# A nanobody against a strand edge of transketolase

The target, a transketolase sequence: MECIVRHSVDDKVTVIAAGVTLHEALLAADELARKDIAIRVIDLFTVKPLDVITIITSAKATGGRVVTVEDHHPEGGIGEAVCAAVAMEPDIVVEQLAVVGVPRSGRSSELLNMFGIGASQIIQAVENLLEMD

The starting nanobody: QVQLVESGGRLVQTGGSLRLSCAASGDTFSINANGWFRQAPGKEREFVAAINASDGSTYYADSVAGRFTISRDNAKNTVALQMNSLKPEDTAIYYCAAPVRRGRYQYSFYWGQGTQVTVSS

This is the structural model for those sequences.
Amino acid sequence: MECIVRHSVDDKVTVIAAGVTLHEALLAADELARKDIAIRVIDLFTVKPLDVITIITSAKATGGRVVTVEDHHPEGGIGEAVCAAVAMEPDIVVEQLAVVGVPRSGRSSELLNMFGIGASQIIQAVENLLEMD
Amino acid sequence: QVQLVESGGRLVQTGGSLRLSCAASGDTFSINANGWFRQAPGKEREFVAAINASDGSTYYADSVAGRFTISRDNAKNTVALQMNSLKPEDTAIYYCAAPVRRGRYQYSFYWGQGTQVTVSS
Repeated sequence: MECIVRHSVDDKVTVIAAGVTLHEALLAADELARKDIAIRVIDLFTVKPLDVITIITSAKATGGRVVTVEDHHPEGGIGEAVCAAVAMEPDIVVEQLAVVGVPRSGRSSELLNMFGIGASQIIQAVENLLEMD
Repeated sequence: QVQLVESGGRLVQTGGSLRLSCAASGDTFSINANGWFRQAPGKEREFVAAINASDGSTYYADSVAGRFTISRDNAKNTVALQMNSLKPEDTAIYYCAAPVRRGRYQYSFYWGQGTQVTVSS
């Protein structure tokens, strides 16, 4: 069951994360808020069954802009499930952030940022989606 | 493809020093950071040190902070780990590792074969 853990009426992008990447997504949301950029954050508790309605509704409410963030397998992961869920919807773009093979001891916030899926990369992906016309 | 090859592991006495080196080859433009991990017998592989490829910032595990120094030579595509004040608990196979860019925001970790460090009493 998916849970929207952060939202507003002005959300510009939907960020979908789980576990350690959820913490990074919430840090990104705080930083973006200081730049007057609101984002919606969904905590994806399980990939199956995916709450397709919540994902599509949130994507449409945020201009069709979606970011997924995961530190596990790309096959059968968050990004693939979300892409499949929105495949029949027009005007939805999904940017997938992933690092495969990170040991548990390498998943601190500082190391996630150094390894490419931390808050700073989430912020960059959000800003890039907002600059695409 | 990226290949990582460690060297420098050997037997040293407690309190001694040792320098490990990791040579990277292949598509090294895709490397965004470098790290050292280690695995002692019967234990999970643990993080030791990392260095950001672009800005050179470093991060160390608490167990080695102040004793180990990671550095990178961008011209030679090598990463070094200087290990000082070695203790028996530093005994492990040391692995060089790097997240390698596979797409705009997708990375995969690549690993070397490891180099054995043994610290005797």

The site combines a strand, target Glu95 to Val100, with the following loop and a helix bearing Glu110, Leu111, Met114 and Phe115. The binder's CDR3 loop pairs with the strand through backbone hydrogen bonds, CDR1 and CDR2 face the helix, and framework residues meet the target loop. Numbering runs sequentially along each chain, without an antibody scheme.

All structures and binding effects here are model predictions, and experiments might show otherwise. Each mutant is made from the current lead, the best design so far.

## The strand edge and the neighbouring helix

The first mutant combines Asn52→Tyr and Tyr105→Arg, and predicted binding suffers greatly. In the starting design, binder Asn52 rests on target Met114, while binder Tyr105 lies against target Glu95, Leu97 and Ala125 and hydrogen-bonds to Asn128. The mutant has no reliable pose, so contacts cannot show which edit is responsible. Neither is kept.

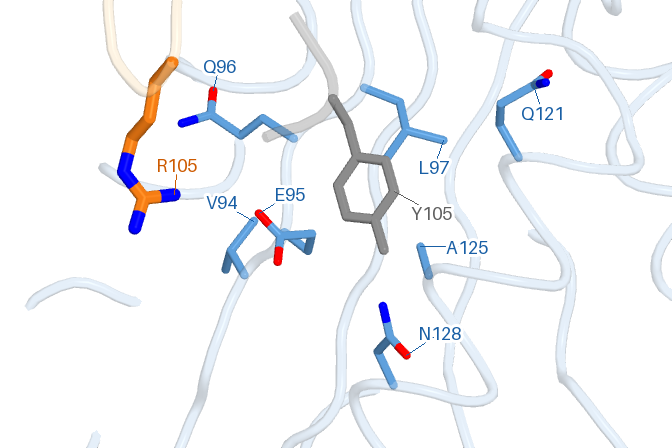
Tyr105→Arg, laid onto the earlier pose, with the old side chain gray, the new one orange and target residues, including Glu95, Leu97 and Asn128, blue. Only one of the repeated predictions is pictured each time, with dashes for its possible hydrogen bonds; only those that persist from model to model count as bonds in the text.

According to the prediction, Ala33→Tyr with Phe109→Tyr makes the binder far worse at holding the target. Binder Ala33 touches target Met114 and Phe115, and binder Phe109 nestles among target Val99, Gly101, Val102, Pro103 and Phe115. Crowding at the first site or a buried hydroxyl at the second could be costly, but no dependable structure emerges to distinguish them.

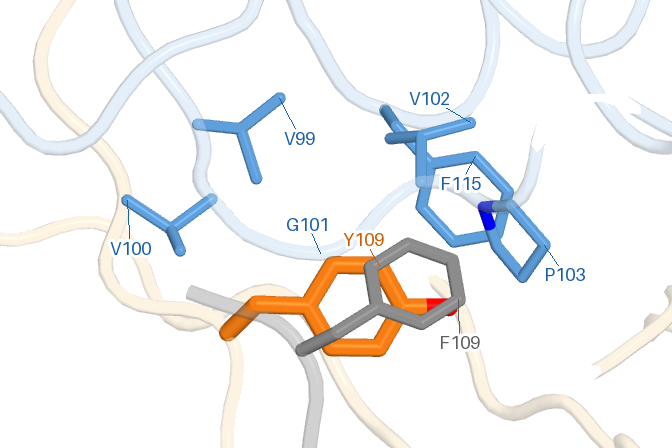
Phe109→Tyr among target Val99, Val102, Pro103 and Phe115.

Tyr59→Val and Ser108→Glu render the binder more potent in the model. Valine keeps the tyrosine's contacts with target Glu110 and Leu111, suggesting that a ring is unnecessary there. Glutamate lies against target Val100, which the shorter serine hardly reaches. Either edit may supply the gain, and both enter the current lead.

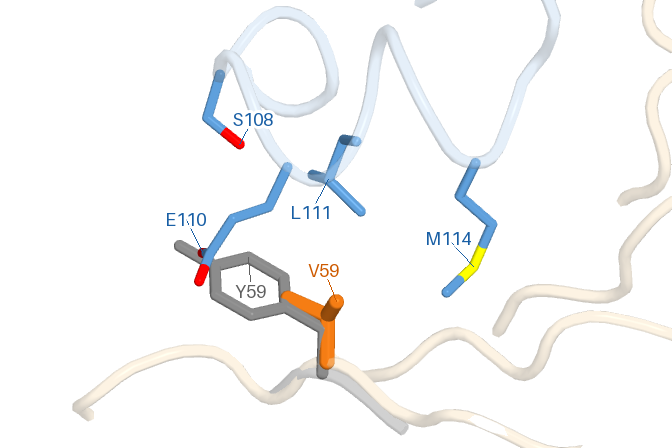
Tyr59→Val beside target Glu110, Leu111 and Met114.

## CDR3 along the strand

Modelling suggests that, with Arg104→Lys, Tyr105→Arg, Gln106→Arg and Phe109→Leu, the binder loses affinity. The salt bridge to target Glu95 passes from binder position 104 to 105, and binder Arg106 hydrogen-bonds to target Gln96. However, the new Arg105 lacks the tyrosine's packing against target Gln124 and Ala125, and leucine misses target Val99. Contacts also shift in the framework and CDR2. Lost packing may outweigh the polar additions, and the current lead stands.

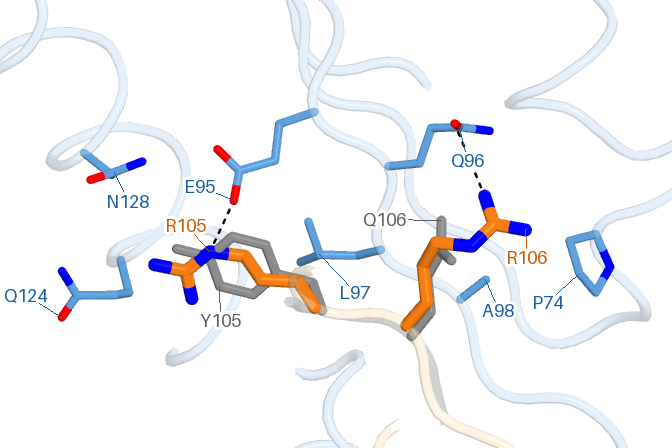
Tyr105→Arg and Gln106→Arg near target Glu95, Gln96 and Leu97.

With Ala50→Leu, Tyr105→Gln, Tyr107→Ala and Phe109→Ile, computed binding suffers severely. Three aromatic rings leave CDR3 together, including that of Tyr107, which covers target Val99 and Gly116. Meanwhile binder Ala50, already against target Phe115, grows larger. Both stripping and crowding are plausible causes, though the model cannot place this mutant with confidence.

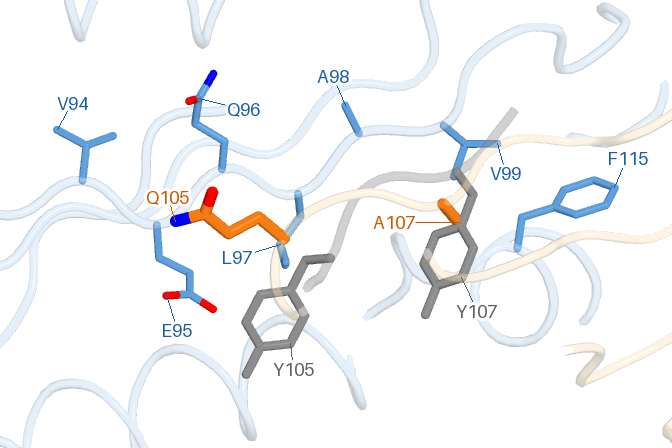
Tyr105→Gln and Tyr107→Ala along target Glu95, Leu97, Val99 and Phe115.

The prediction is that Asn52→Phe and Phe109→Val leave the binder much less able to hold the target. A ring replaces the small amide beside target Met114, while valine is probably too short to span target Val99, Val102 and Phe115 as phenylalanine does. Without a trustworthy pose, both explanations remain conjecture.

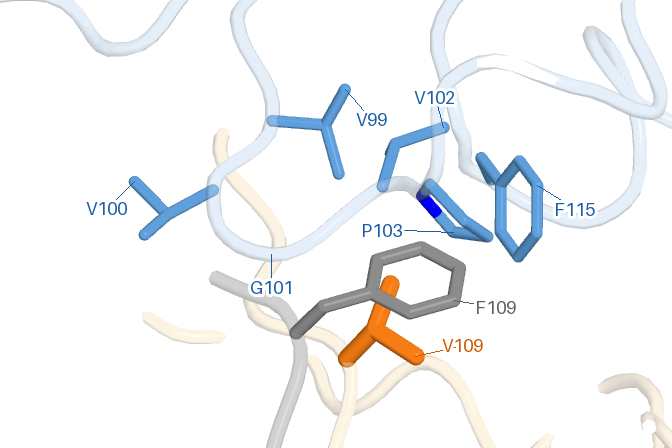
Phe109→Val facing target Val99, Gly101, Val102 and Phe115.

Arg104→Tyr, Tyr105→Leu, Glu108→Thr and Phe109→Leu are expected to render the binder far less potent. The edits remove the charge that pairs with target Glu95 and shrink the side chains lying on target Leu97, Val100 and Phe115. No convincing complex results. Leucine at binder position 109 allows a pose in an earlier mutant, so it is unlikely to be the whole cause.

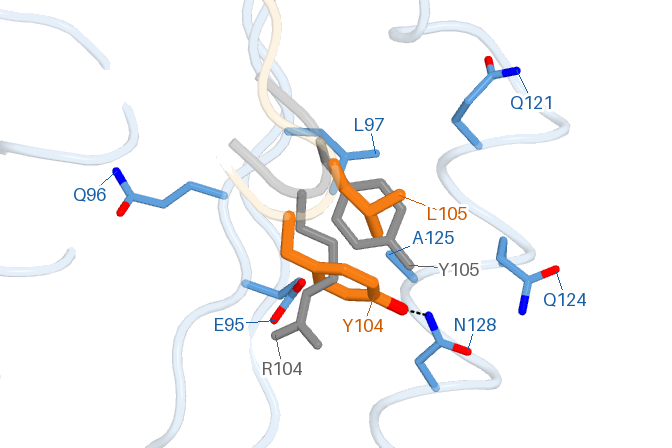
Tyr105→Leu and Arg104→Tyr near target Glu95, Leu97 and Ala125.

Modelling suggests that, upon Pro99→Val and Tyr105→Arg, the binder gains a great deal of affinity. Binder Arg105 keeps the backbone bond to target Ala98 and the packing against Glu95, Leu97 and Ala125, though not Gln124, and adds a salt bridge to Glu95. Its long stem and charged tip appear well matched to a hydrophobic patch beside an acid.

Binder Val99 touches target Phe115 as the proline did, while binder Ala33 and Asn52 slip away from target Phe115 and Met114, respectively. Arginine cannot take sole credit, since it arrives with valine and also occurs in two poorer mutants. Both edits join the current lead.

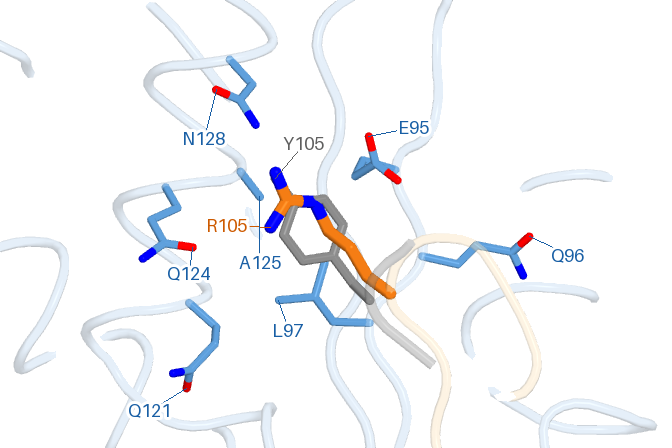
Tyr105→Arg beside target Glu95, Leu97, Gln124 and Ala125.

As for the reversions Val59→Tyr and Arg105→Tyr, predicted binding falls sharply. Binder Tyr59 meets the same target residues as valine, Glu110 and Leu111. Binder Tyr105 keeps the packing and backbone bond but trades the salt bridge with target Glu95 for a hydrogen bond to Asn128. That trade suggests the charge pair matters, although position 59 may contribute. The current lead keeps valine and arginine.

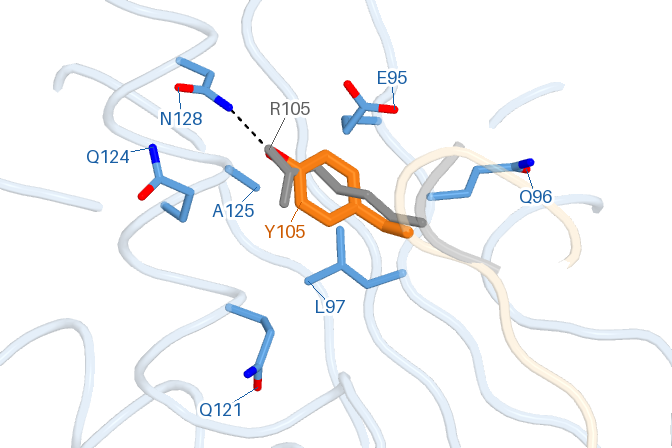
Arg105→Tyr with target Glu95, Leu97 and Asn128.

According to the model, Val59→Thr, Val99→Ile, Arg104→Tyr and Tyr107→Ala greatly weaken the binder's hold. The first two are modest changes beside target Leu111 and Phe115. The others remove a salt bridge to target Glu95 and the ring over target Val99 and Gly116. These seem the likelier causes, but the mutant's placement is too uncertain to tell.

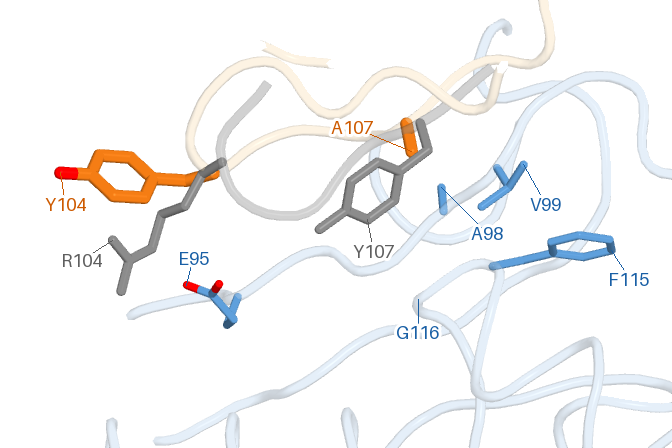
Tyr107→Ala and Arg104→Tyr near target Glu95, Val99 and Gly116.

## Around target Met114, Phe115 and Gly116

Ala50→Arg with Thr58→Trp renders the binder much less potent in the prediction. In the current lead, Ala50 sits against target Met114 and Thr58 only grazes it. There may be too little room for two large side chains, one carrying a charge toward a hydrophobic surface. No well-defined binding mode is found.

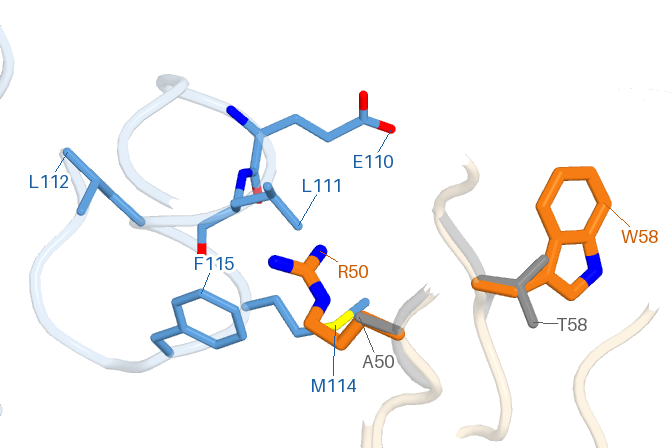
Ala50→Arg and Thr58→Trp, laid onto the earlier pose, beside target Leu111, Met114 and Phe115.

Upon Ala50→Ile, Arg104→Gln, Arg105→Gly and Phe109→Asn, the binder loses much of its modelled affinity. Both charges that pair with target Glu95 disappear, a polar amide replaces the ring against target Phe115, and bulk is added beside target Met114. Any of these could explain why the mutant finds no settled position.

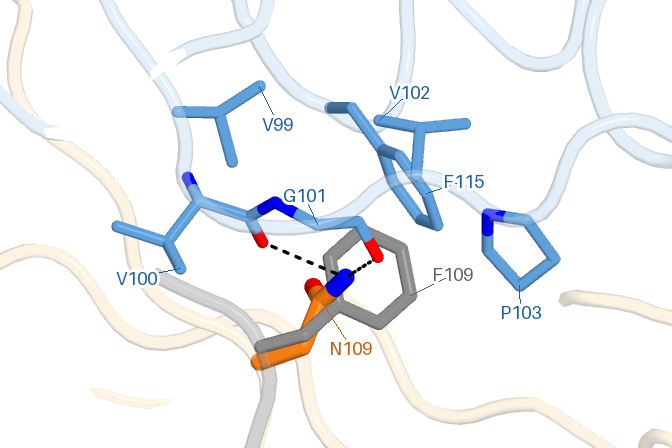
Phe109→Asn among target Val99, Val102, Pro103 and Phe115.

With Ala33→Ser, Asn52→Ser, Arg102→Gln and Tyr107→Phe, predicted binding improves. Binder Phe107 retains the backbone bonds to target Ala98 and Val100 and still covers target Val99 and Gly116, so the hydroxyl seems dispensable. Binder Ser33 rests on target Met114, Ser52 only brushes it, and position 102 makes no lasting contact before or after.

The new hydrogen bonds lie elsewhere, from binder Asn32 and Gln106 to the backbones of target Met114 and Gln96, respectively. The gain may therefore reflect a subtle reseating of the loops. All four edits pass into the current lead.

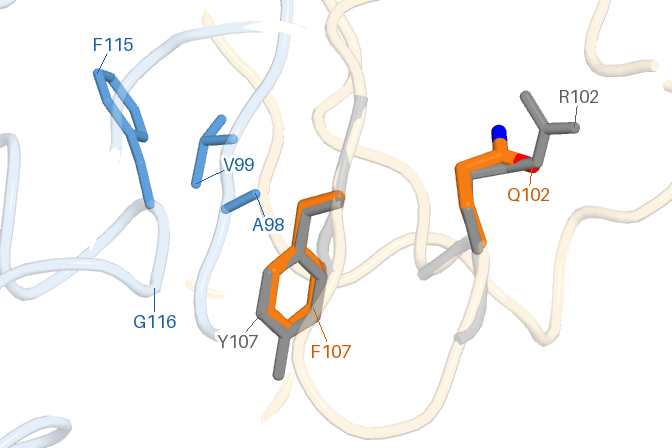
Tyr107→Phe and Arg102→Gln, shown with target Ala98, Val99, Phe115 and Gly116.

By the model's account, Arg104→His and Phe107→His make the binder worse at holding the target. Binder His104 still touches target Glu95 but offers a hydrogen bond in place of a salt bridge. Binder His107 preserves the strand pairing and the contact with target Val99, yet loses Gly116. Histidine, smaller and mostly uncharged, appears to fill each role only partly.

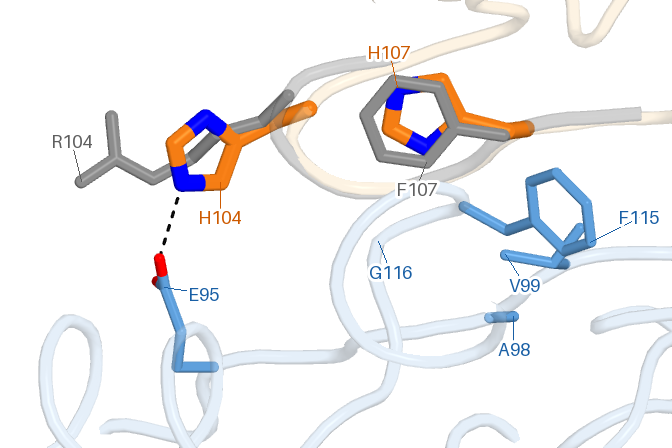
Phe107→His and Arg104→His near target Glu95, Val99 and Gly116.

Ala50→Leu and Ile51→Pro are predicted to leave the binder far less potent. Binder Ala50 now only skims target Leu111, Met114 and Phe115, and binder Ile51 scarcely meets Met114, so lost contacts explain little. The mutant cannot be placed reliably. Leucine may crowd the helix, or proline may distort the binder's own backbone.

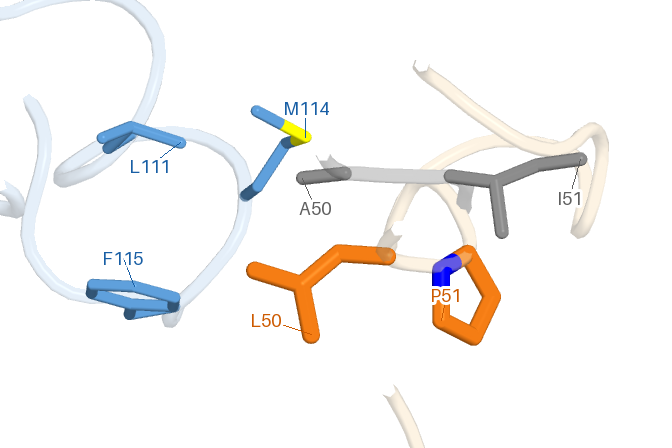
Ala50→Leu and Ile51→Pro facing target Leu111, Met114 and Phe115.

Modelling indicates that, with Phe107→His and Phe109→Val, affinity drops steeply. Both positions keep their backbone bonds, but histidine again loses target Gly116, and valine gives up target Val99, Val102 and Pro103. Elsewhere, contacts are gained at target Met114 and lost at target Gln96, Ser105 and Leu111. Strand pairing alone seems insufficient, and the milder loss in the other His107 mutant points to the value of binder Phe109.

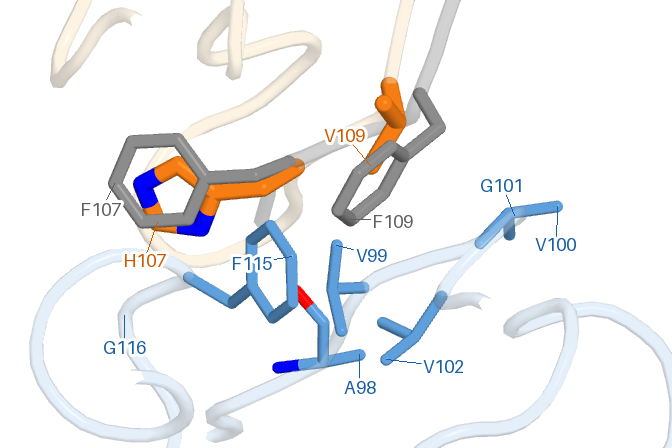
Phe109→Val and Phe107→His along target Val99, Val102, Phe115 and Gly116.

## Around target Glu95 and Gln124

In the case of Val99→Asn, Arg104→Lys, Arg105→Tyr and Glu108→Pro, computed binding suffers heavily. In the current lead, both arginines pair with target Glu95, and Arg105 also hydrogen-bonds to target Gln124. The edits alter this arrangement, put a polar group beside target Phe115 and place proline between the residues that pair with target Val100. With no credible pose, their effects cannot be separated.

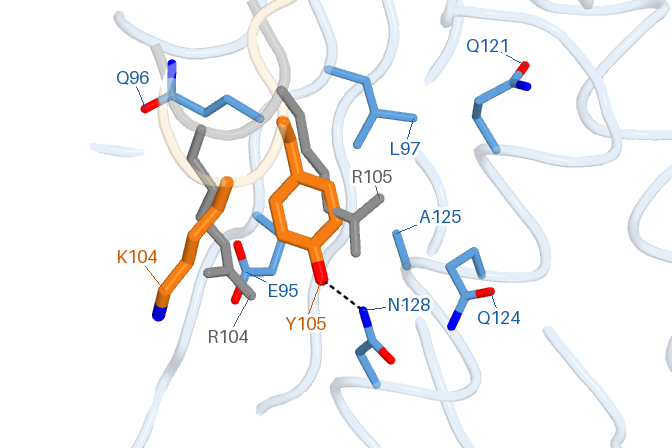
Arg105→Tyr and Arg104→Lys near target Glu95, Leu97 and Gln124.

According to the prediction, Ser52→Trp, Ser57→Met, Thr58→Arg and Arg105→Met make the binder's hold far poorer. Three small CDR2 residues at the fringe of target Met114 become bulky. Methionine at binder position 105 could mimic arginine's stem but cannot form its salt bridge to target Glu95. The bound arrangement is unresolved, and the current lead is unchanged.

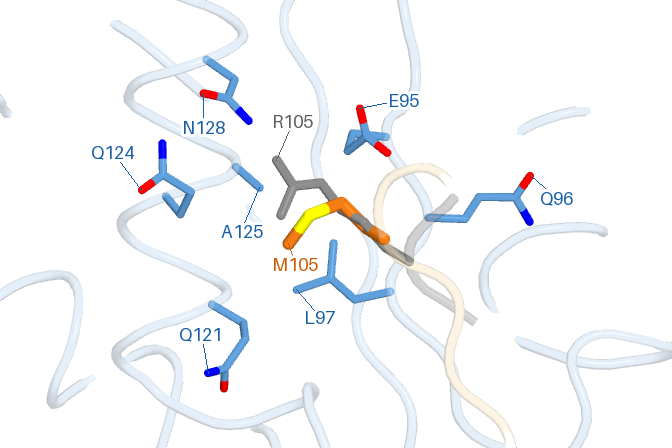
Arg105→Met beside target Glu95, Leu97, Gln124 and Ala125.

## The interface as a whole

The best design carries Ala33→Ser, Asn52→Ser, Tyr59→Val, Pro99→Val, Arg102→Gln, Tyr105→Arg, Tyr107→Phe and Ser108→Glu. It has a confidently modelled interface and is predicted to bind far better than the starting nanobody.

Its sequence: QVQLVESGGRLVQTGGSLRLSCAASGDTFSINSNGWFRQAPGKEREFVAAISASDGSTVYADSVAGRFTISRDNAKNTVALQMNSLKPEDTAIYYCAAVVRQGRRQFEFYWGQGTQVTVSS

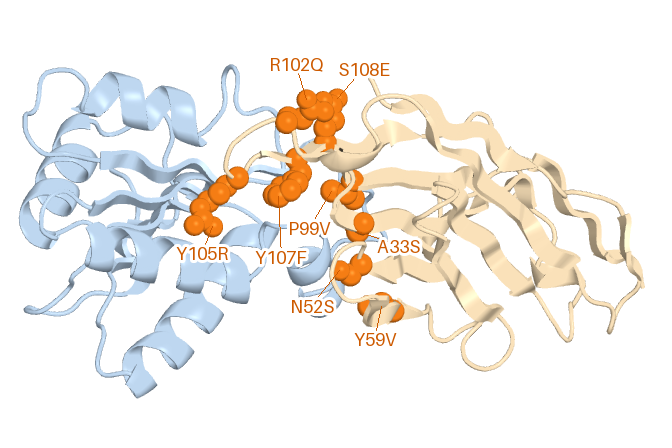
The whole final complex, with the target pale blue, the binder pale orange and side chains that differ from the start as orange spheres.

The predictions favor a CDR3 that pairs its backbone with target Ala98 and Val100 through binder positions 105, 107 and 109. They favor phenylalanine at 107 and 109, covering the hydrophobic surface around target Val99 and Phe115, and arginine at binder 104 and 105, both paired with target Glu95.

Around this core, the preferred binder has compact valines at 59 and 99 against the helix, glutamate at 108 against target Val100, and small residues at 33, 50 and 52 near target Met114. The unedited framework holds the target loop: binder Phe37 and Trp111 meet target Pro103, binder Arg45 and Phe47 bond to target Ser105, and binder Glu44 pairs with target Arg104.

Because every mutant combines edits, these preferences are inferences from patterns. On that footing, the predictions favor avoiding bulky side chains at binder 33, 50 and 52, prolines at 51 and 108, loss of either arginine facing target Glu95, alanine or histidine at binder 107, and smaller or more polar replacements for binder Phe109.